Biochemist: The target is a PqqD family protein from Thermoprotei: MSGKVATTYERVKELKPSKAGSELGFDGQNYLVALSENDVYALAAGAYYVWSLCNGEKTVEQIVKEITTELSSVSESKEKIEEEELREPVALILEQLARVGLISYK

The starting binder is an antibody Fv, numbered sequentially along each chain: VH: EVQLVESGGGVVQPGGSLRLSCAASGFTSRVYIDSWIRQAPGKGLEWVSGILGLDLFMYYRDSVKGRFTISRDNSRKTLYLQMNSLRAEDTAVYYCARSEIINGGLQPFKYWGQGTTVTVSS VL: DIVMTQTPLSLPVTPGEPASISCRSNQDLSNSLDDNYVEWYLQKPGQSPRLLIYKTSNRASGVPDRFSGSGAGTDFTLRISRVEAEDVGVYYCMQQFFLELTFGQGTKVDIK

Predicted starting complex, target first:
Amino acid sequence: MSGKVATTYERVKELKPSKAGSELGFDGQNYLVALSENDVYALAAGAYYVWSLCNGEKTVEQIVKEITTELSSVSESKEKIEEEELREPVALILEQLARVGLISYK
Amino acid sequence: EVQLVESGGGVVQPGGSLRLSCAASGFTSRVYIDSWIRQAPGKGLEWVSGILGLDLFMYYRDSVKGRFTISRDNSRKTLYLQMNSLRAEDTAVYYCARSEIINGGLQPFKYWGQGTTVTVSS
Amino acid sequence: DIVMTQTPLSLPVTPGEPASISCRSNQDLSNSLDDNYVEWYLQKPGQSPRLLIYKTSNRASGVPDRFSGSGAGTDFTLRISRVEAEDVGVYYCMQQFFLELTFGQGTKVDIK
Repeated sequence: MSGKVATTYERVKELKPSKAGSELGFDGQNYLVALSENDVYALAAGAYYVWSLCNGEKTVEQIVKEITTELSSVSESKEKIEEEELREPVALILEQLARVGLISYK
Repeated sequence: EVQLVESGGGVVQPGGSLRLSCAASGFTSRVYIDSWIRQAPGKGLEWVSGILGLDLFMYYRDSVKGRFTISRDNSRKTLYLQMNSLRAEDTAVYYCARSEIINGGLQPFKYWGQGTTVTVSS
Repeated sequence: DIVMTQTPLSLPVTPGEPASISCRSNQDLSNSLDDNYVEWYLQKPGQSPRLLIYKTSNRASGVPDRFSGSGAGTDFTLRISRVEAEDVGVYYCMQQFFLELTFGQGTKVDIK
């Protein structure tokens, strides 16, 4: 595979993201997470799920595998979800969370 | 050959509802990043809503939150936009667009349909 | 909200000469890896948009090498090294920070 353009996933796959912030609950549409009284973020369910897996001990690769397994186990179709299909989407969500300080890589 | 085809546009009164469909064919991936993008007459492009495949992540521009719902039916390979409480400012051509993921890389909105027209007028 | 401001809004061109379009953001668009997810699209008259450049400087497949993109942070540029008649249409920049996607206003490129 030519590596002319390195993906976000390839750059971060071995890093171990660690979540920050305090959960404030669900507002009927989004999960609210606060970094401070003035920094409250509303996360859609999927972004919240990714954030919740960031315990500082799992690599991004392991997080992607865990999400792949979870989505496959709850699917009512016989279609199998491949890990490779989720790599870049999950990495991009992590990048967004890192940008605002909801996760950090260690 | 890959293709996206929108349908479901029409003329509706303010407060009405429409459901747009975008049929996808020729794609081999089951995980997609899809969006609805609209263009009012004589105006520029405006992103409306997006979905990361398998309903994992759904996003909306603020002006349509609570009124529009994006969804997918993977068995029919169709993207939907349910539009409720329509307003005059929602009048536009609505495109569906799909990002391409190649070798783990992302090309945002590489594929576009031809568009379907929504007109909201009294 | 992130605002993308394009200049110029109208760009008359002479075939064979270079052209460039500027897109400026009201916020720094760099992610934690110093990547900037800024895209350029061309919408030819009567057609749907077409991806030209992704991630600031990468050409999409099938896009001629006369198109190039550059920039970082808040300032981004699309350059056409030698304009051809088929390049007429409206060019849009777009950004996707926080999966909040915003387009510039568009730049109409026409032959003089």

Where do they meet?

Structural biologist: Mainly along the target's helical stretch from Glu85 to Arg99. The heavy chain also reaches target Gly46 and the loop around Lys80, while the light chain covers target Val5 to Val12. All structures and outcomes here are computed, with no affinity measured. I call binder residues heavy or light; the others belong to the target.

Biochemist: What does heavy R30H + light L33H do?

Structural biologist: Heavy Arg30, in CDR-H1, forms a salt bridge with Glu85 and hydrogen-bonds to the Lys80 backbone. Light Leu33, in CDR-L1, rests against Arg11 and Val12. The mutant ranks far lower than the start, our baseline, and has no reliable pose. Histidine probably replaces neither arginine's reach and charge nor leucine's greasy surface, though either swap could be responsible.

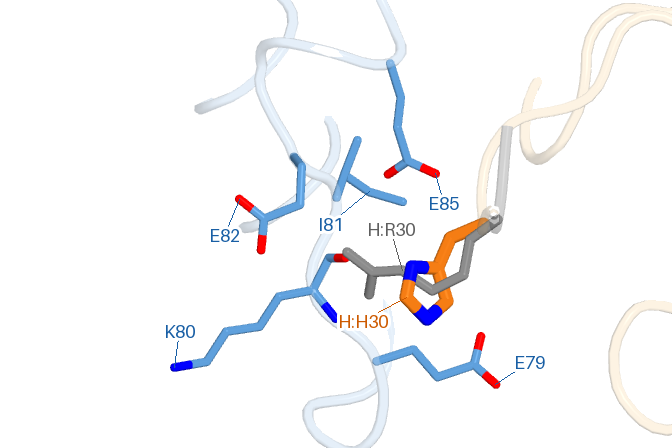
Heavy R30H near target Lys80 and Glu85, with the old side chain gray, the new one orange and target residues blue. Throughout, dashed lines are the polar contacts of just the one model drawn; the text goes by what most predictions agree on, which may be fewer bonds.

Biochemist: And heavy G104I + light D35T?

Structural biologist: Heavy Gly104, in CDR-H3, grazes Thr7 and Glu88, while light Asp35, in CDR-L1, pairs with Arg11. The combination is computed to be strongly unfavorable. Its placement is uncertain, but removing the salt bridge, crowding the glycine site, or both could explain that.

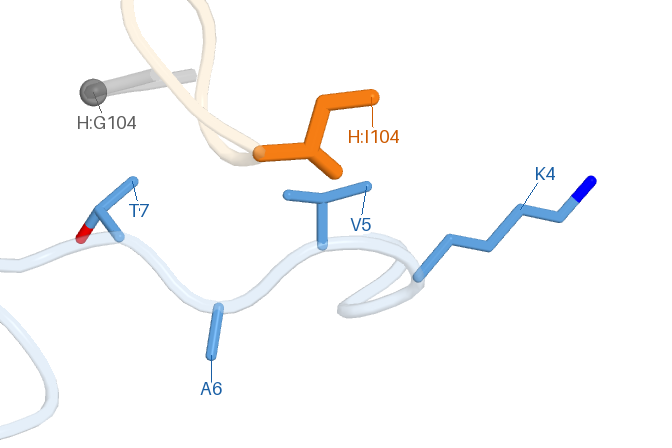
Heavy G104I laid onto the earlier pose, beside target Lys4 to Thr7.

Biochemist: What about heavy I101F?

Structural biologist: Heavy Ile101, in CDR-H3, lies against Pro89. The ranking hardly moves, so isoleucine stays. The ring also reaches Glu88 and Leu92, but light Phe98 loses Val100, perhaps offsetting the gain.

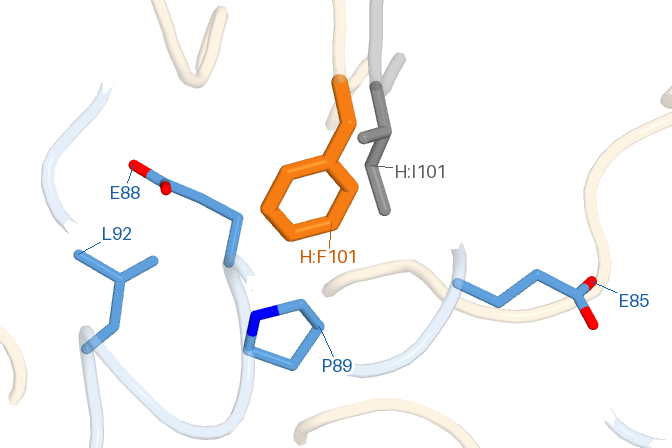
Heavy I101F with target Glu88, Pro89 and Leu92.

Biochemist: How does light Y37G fare?

Structural biologist: Light Tyr37, in CDR-L1, hydrogen-bonds to Thr8 and leans on Leu92. Glycine ranks lower. No dependable pose emerges, plausibly because deleting the side chain removes a link between those two target segments.

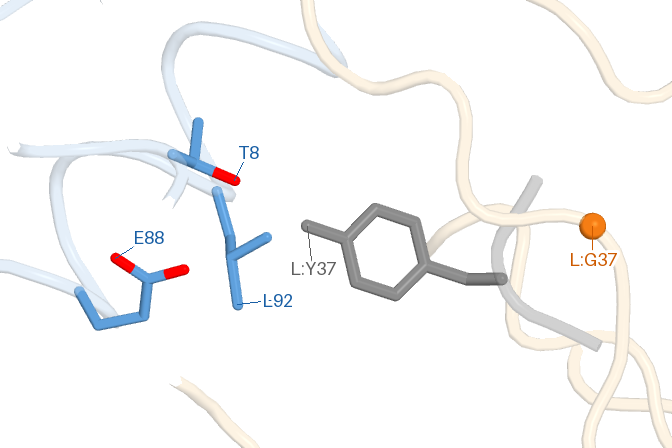
Light Y37G laid onto the earlier pose, with target Thr8, Glu88 and Leu92.

Biochemist: And light D28E + light F97Q?

Structural biologist: Both original residues meet Arg99: light Asp28, in CDR-L1, through its backbone, and light Phe97, in CDR-L3, by packing. This mutant ranks much lower and cannot be placed with confidence. Losing an aromatic face against arginine is a plausible cause, but the swaps aren't separated.

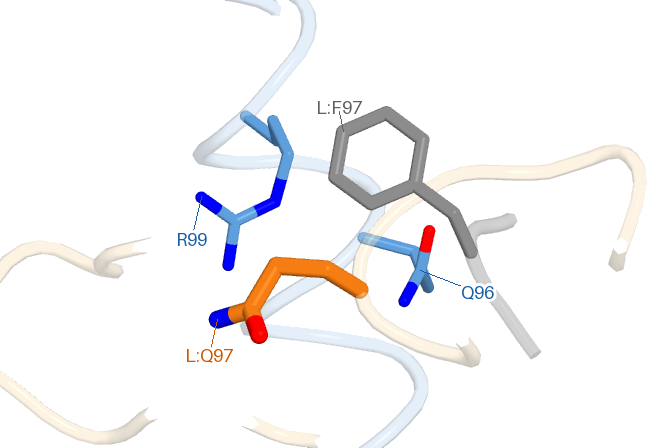
Light F97Q beside target Gln96 and Arg99.

Biochemist: What happens with heavy F57D + light T56V?

Structural biologist: Heavy Phe57, in CDR-H2, covers Gly46, Ala47 and Ile93. Light Thr56, in CDR-L2, has no lasting target contact. The pair is computed to be favorable and becomes the baseline.

Heavy Asp57 sits against Ala44 and Gly46 and hydrogen-bonds to the backbones of Gly46 and Ala47. These lie at the start of a helix, where exposed amide groups typically welcome a carboxylate. That may outweigh the losses: heavy Leu54 against Ile81, the heavy Leu56 backbone bond to Gly46, and light Phe98 against Val100. Light Val56 makes no steady contact either, and its contribution is unknown.

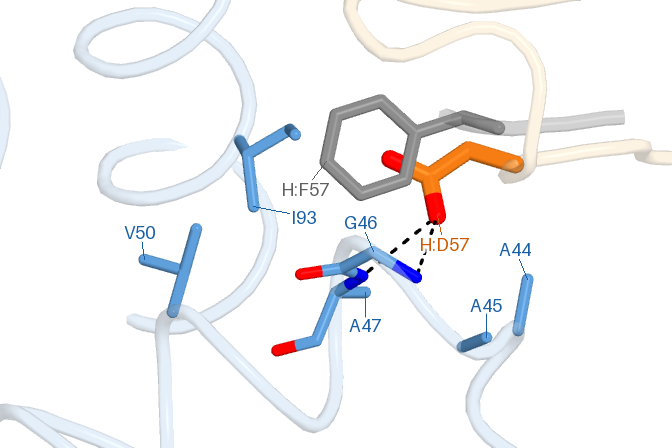
Heavy F57D with target Ala44, Gly46, Ala47 and Ile93.

Biochemist: What about heavy D57N + light R59Q?

Structural biologist: Heavy Asp57 holds those backbone bonds, while light Arg59, in CDR-L2, has no consistent target partner. The result ranks lower. Heavy Asn57 only brushes Ala44 and Ala47, suggesting that a similar shape without the charge is insufficient, although the light swap may contribute.

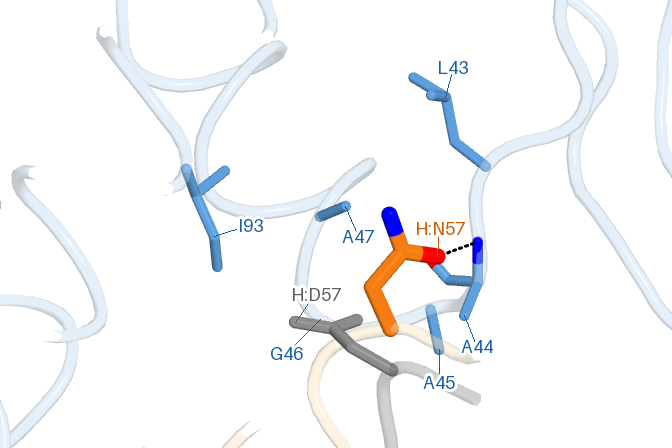
Heavy D57N beside target Ala44 to Ala47.

Biochemist: And light Y37K?

Structural biologist: In this baseline, light Tyr37 still hydrogen-bonds to Thr8. Lysine is computed to be strongly unfavorable, leaving no trustworthy pose. Like glycine, it lacks the rigid ring that presumably positions the hydroxyl, and its charge may add a penalty.

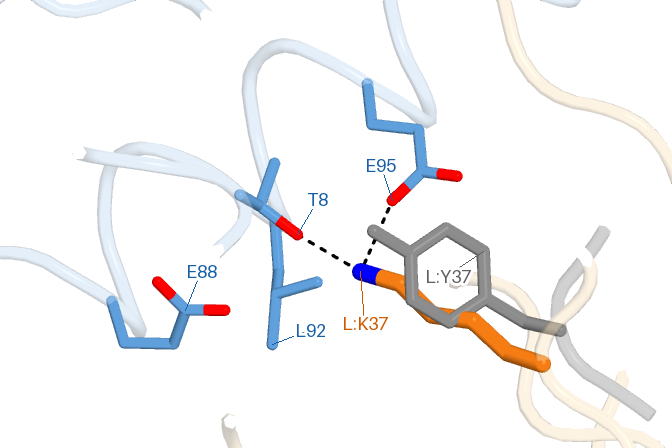
Light Y37K with target Thr8, Leu92 and Glu95.

Biochemist: What does heavy L52T do?

Structural biologist: Heavy Leu52, in CDR-H2, now just skims Ile93. Threonine ranks far lower, and its docking is uncertain. So slight a contact doesn't explain the drop; perhaps leucine supports the loop's shape.

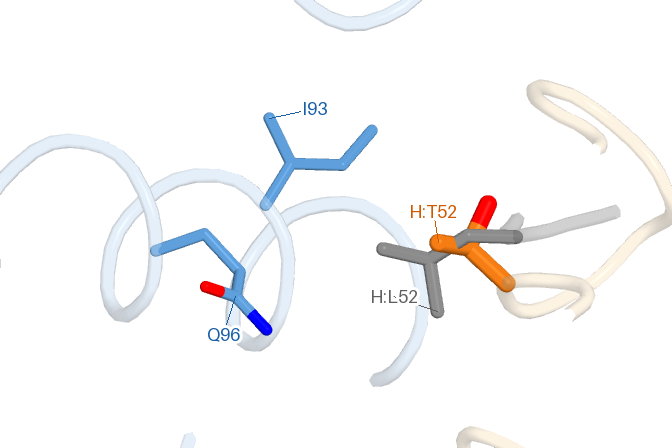
Heavy L52T near target Ile93 and Gln96.

Biochemist: And next door, heavy G53N?

Structural biologist: Heavy Gly53 lightly touches Pro89. The swap is computed to be about neutral and isn't kept. Asparagine adds a hydrogen bond to the Glu85 backbone, which may only repay the cost of shedding water.

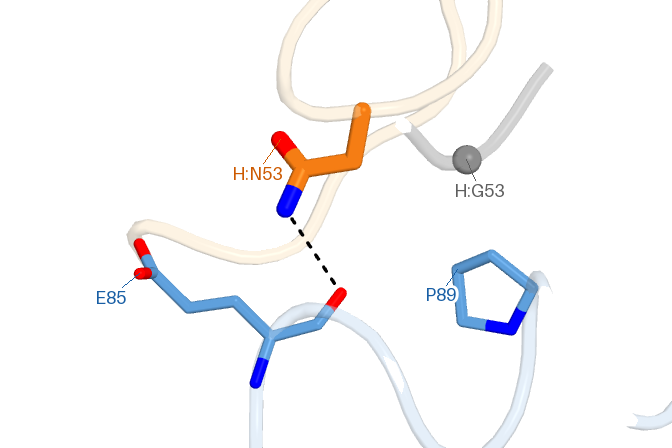
Heavy G53N near target Glu85 and Pro89, with the old binder laid onto the new pose.

Biochemist: How about heavy L56I + light S32A?

Structural biologist: Heavy Leu56, in CDR-H2, rests on Ala45, and light Ser32, in CDR-L1, grazes Glu95 and Tyr105. Together the swaps rank lower. Isoleucine merely skims Gly46 and Leu86, alanine has no steady contact, and light Leu99 loses Gln96. Branching nearer the backbone or losing the hydroxyl could loosen the fit.

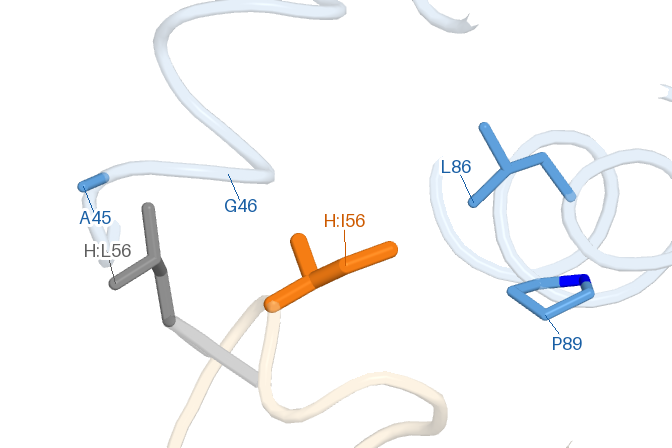
Heavy L56I with target Ala45, Gly46 and Leu86.

Biochemist: And heavy L106P?

Structural biologist: Heavy Leu106, in CDR-H3, lies against Leu92. Proline ranks about level, so the baseline stands. It keeps that contact, suggesting that either nonpolar side chain serves.

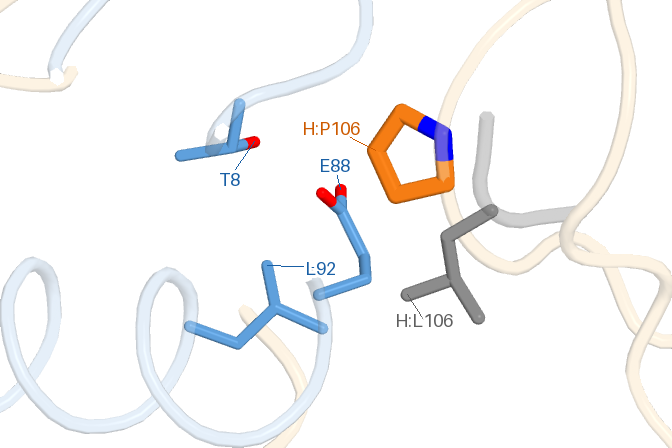
Heavy L106P with target Thr8, Glu88 and Leu92.

Biochemist: What happens with heavy D57T?

Structural biologist: Heavy Asp57 bonds to the Gly46 and Ala47 backbones. Threonine is computed to be unfavorable. It makes only glancing contact with Ala44 and Ala47, although light Phe98 regains Val100. This lone swap shows that aspartate matters to the ranking and, alongside asparagine, supports the idea that the helix start prefers a carboxylate to a neutral polar group.

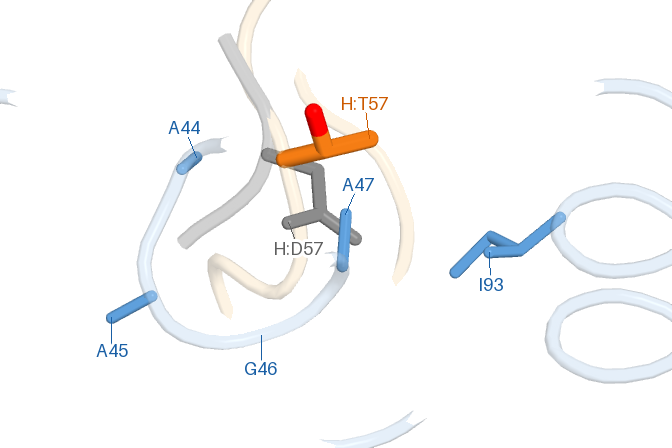
Heavy D57T beside target Ala44 to Ala47.

Biochemist: And heavy V31I?

Structural biologist: Heavy Val31, in CDR-H1, sits against Glu85 and Leu86. The mutant ranks far higher and becomes the baseline. Heavy Ile31 hydrogen-bonds to Glu85 through its own backbone. Heavy Arg30 gains a salt bridge with Glu82 and contact with Glu84, and heavy Tyr32 settles against Glu85, while heavy Leu106 loses Leu92 and light Leu99 loses Gln96. Since the gains involve backbone and neighbors, the extra bulk probably works by reseating the loop.

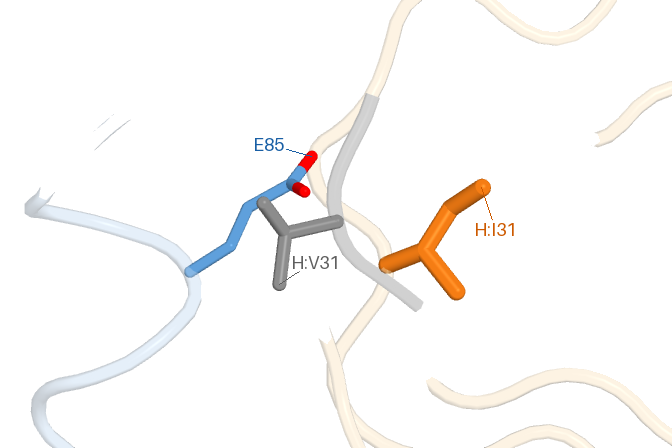
Heavy V31I at target Glu85, with the old binder laid onto the new pose.

Biochemist: What about heavy L54Y + light L33F?

Structural biologist: Heavy Leu54, in CDR-H2, nestles among Leu71, Ile81, Glu85 and Leu86. Light Leu33 touches Arg11 and Val12, with its backbone bonded to Arg11. The pair ranks higher and is carried forward.

Heavy Tyr54 contacts Ile81, Glu82, Glu85 and Leu86, hydrogen-bonding to Glu85 and the backbones of Lys80 and Glu82. Light Phe33 keeps the packing and extends to Leu15, though the backbone bond goes and light Asn31 loses Glu95. Tyrosine seems suited to a partly polar site and phenylalanine to a greasier patch, but neither can take the credit alone.

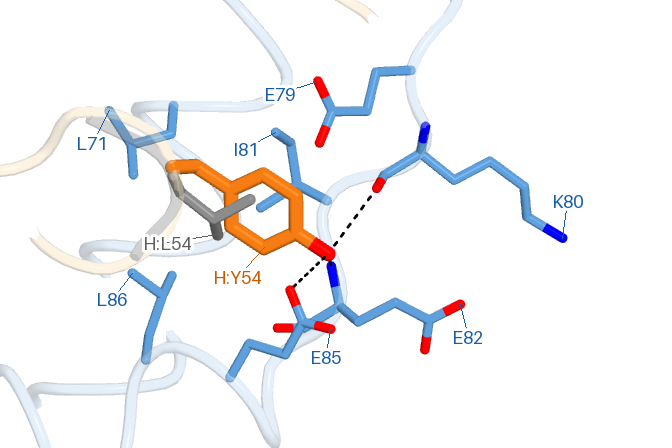
Heavy L54Y among target Lys80, Ile81, Glu82, Glu85 and Leu86.

Biochemist: Which design is best overall?

Structural biologist: That one, carrying heavy V31I + L54Y + F57D and light L33F + T56V. It ranks far higher than the start, with a confidently predicted interface.

Its sequence is: VH: EVQLVESGGGVVQPGGSLRLSCAASGFTSRIYIDSWIRQAPGKGLEWVSGILGYDLDMYYRDSVKGRFTISRDNSRKTLYLQMNSLRAEDTAVYYCARSEIINGGLQPFKYWGQGTTVTVSS VL: DIVMTQTPLSLPVTPGEPASISCRSNQDLSNSFDDNYVEWYLQKPGQSPRLLIYKVSNRASGVPDRFSGSGAGTDFTLRISRVEAEDVGVYYCMQQFFLELTFGQGTKVDIK

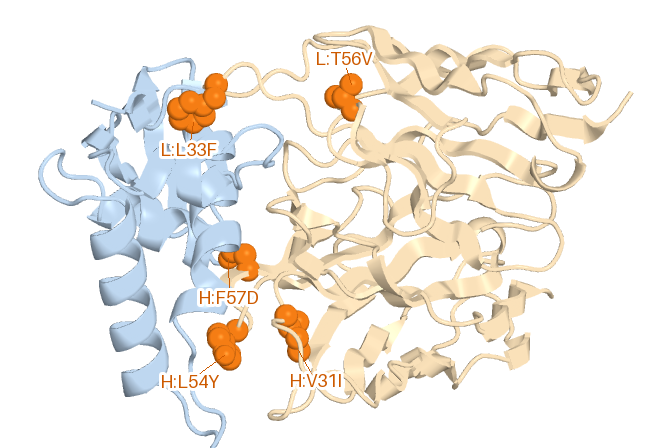
The whole final complex, with the target pale blue, the binder pale orange and side chains that differ from the start as orange spheres.

Biochemist: So what does this target want from a binder?

Structural biologist: The predictions favor aspartate at heavy 57, facing the Gly46 and Ala47 backbones, and isoleucine at heavy 31, with heavy Arg30 beside the acidic patch around Glu82 and Glu85. As a pair, they favor tyrosine at heavy 54, combining packing with hydrogen bonds, and phenylalanine at light 33, against Val12 and Leu15.

They also favor keeping light Tyr37 for Thr8 and nonpolar heavy Leu52 near Pro89 and Ile93. Light Asp35 opposite Arg11 and light Phe97 against Arg99 look worth preserving, though that evidence, like that for heavy Arg30, comes from paired swaps.

They argue against neutral polar replacements at heavy 57, glycine or lysine at light 37, and threonine at heavy 52. Added contacts alone, as at heavy 53 and 101, need not improve predicted binding, so judge each swap by what happens across the whole interface.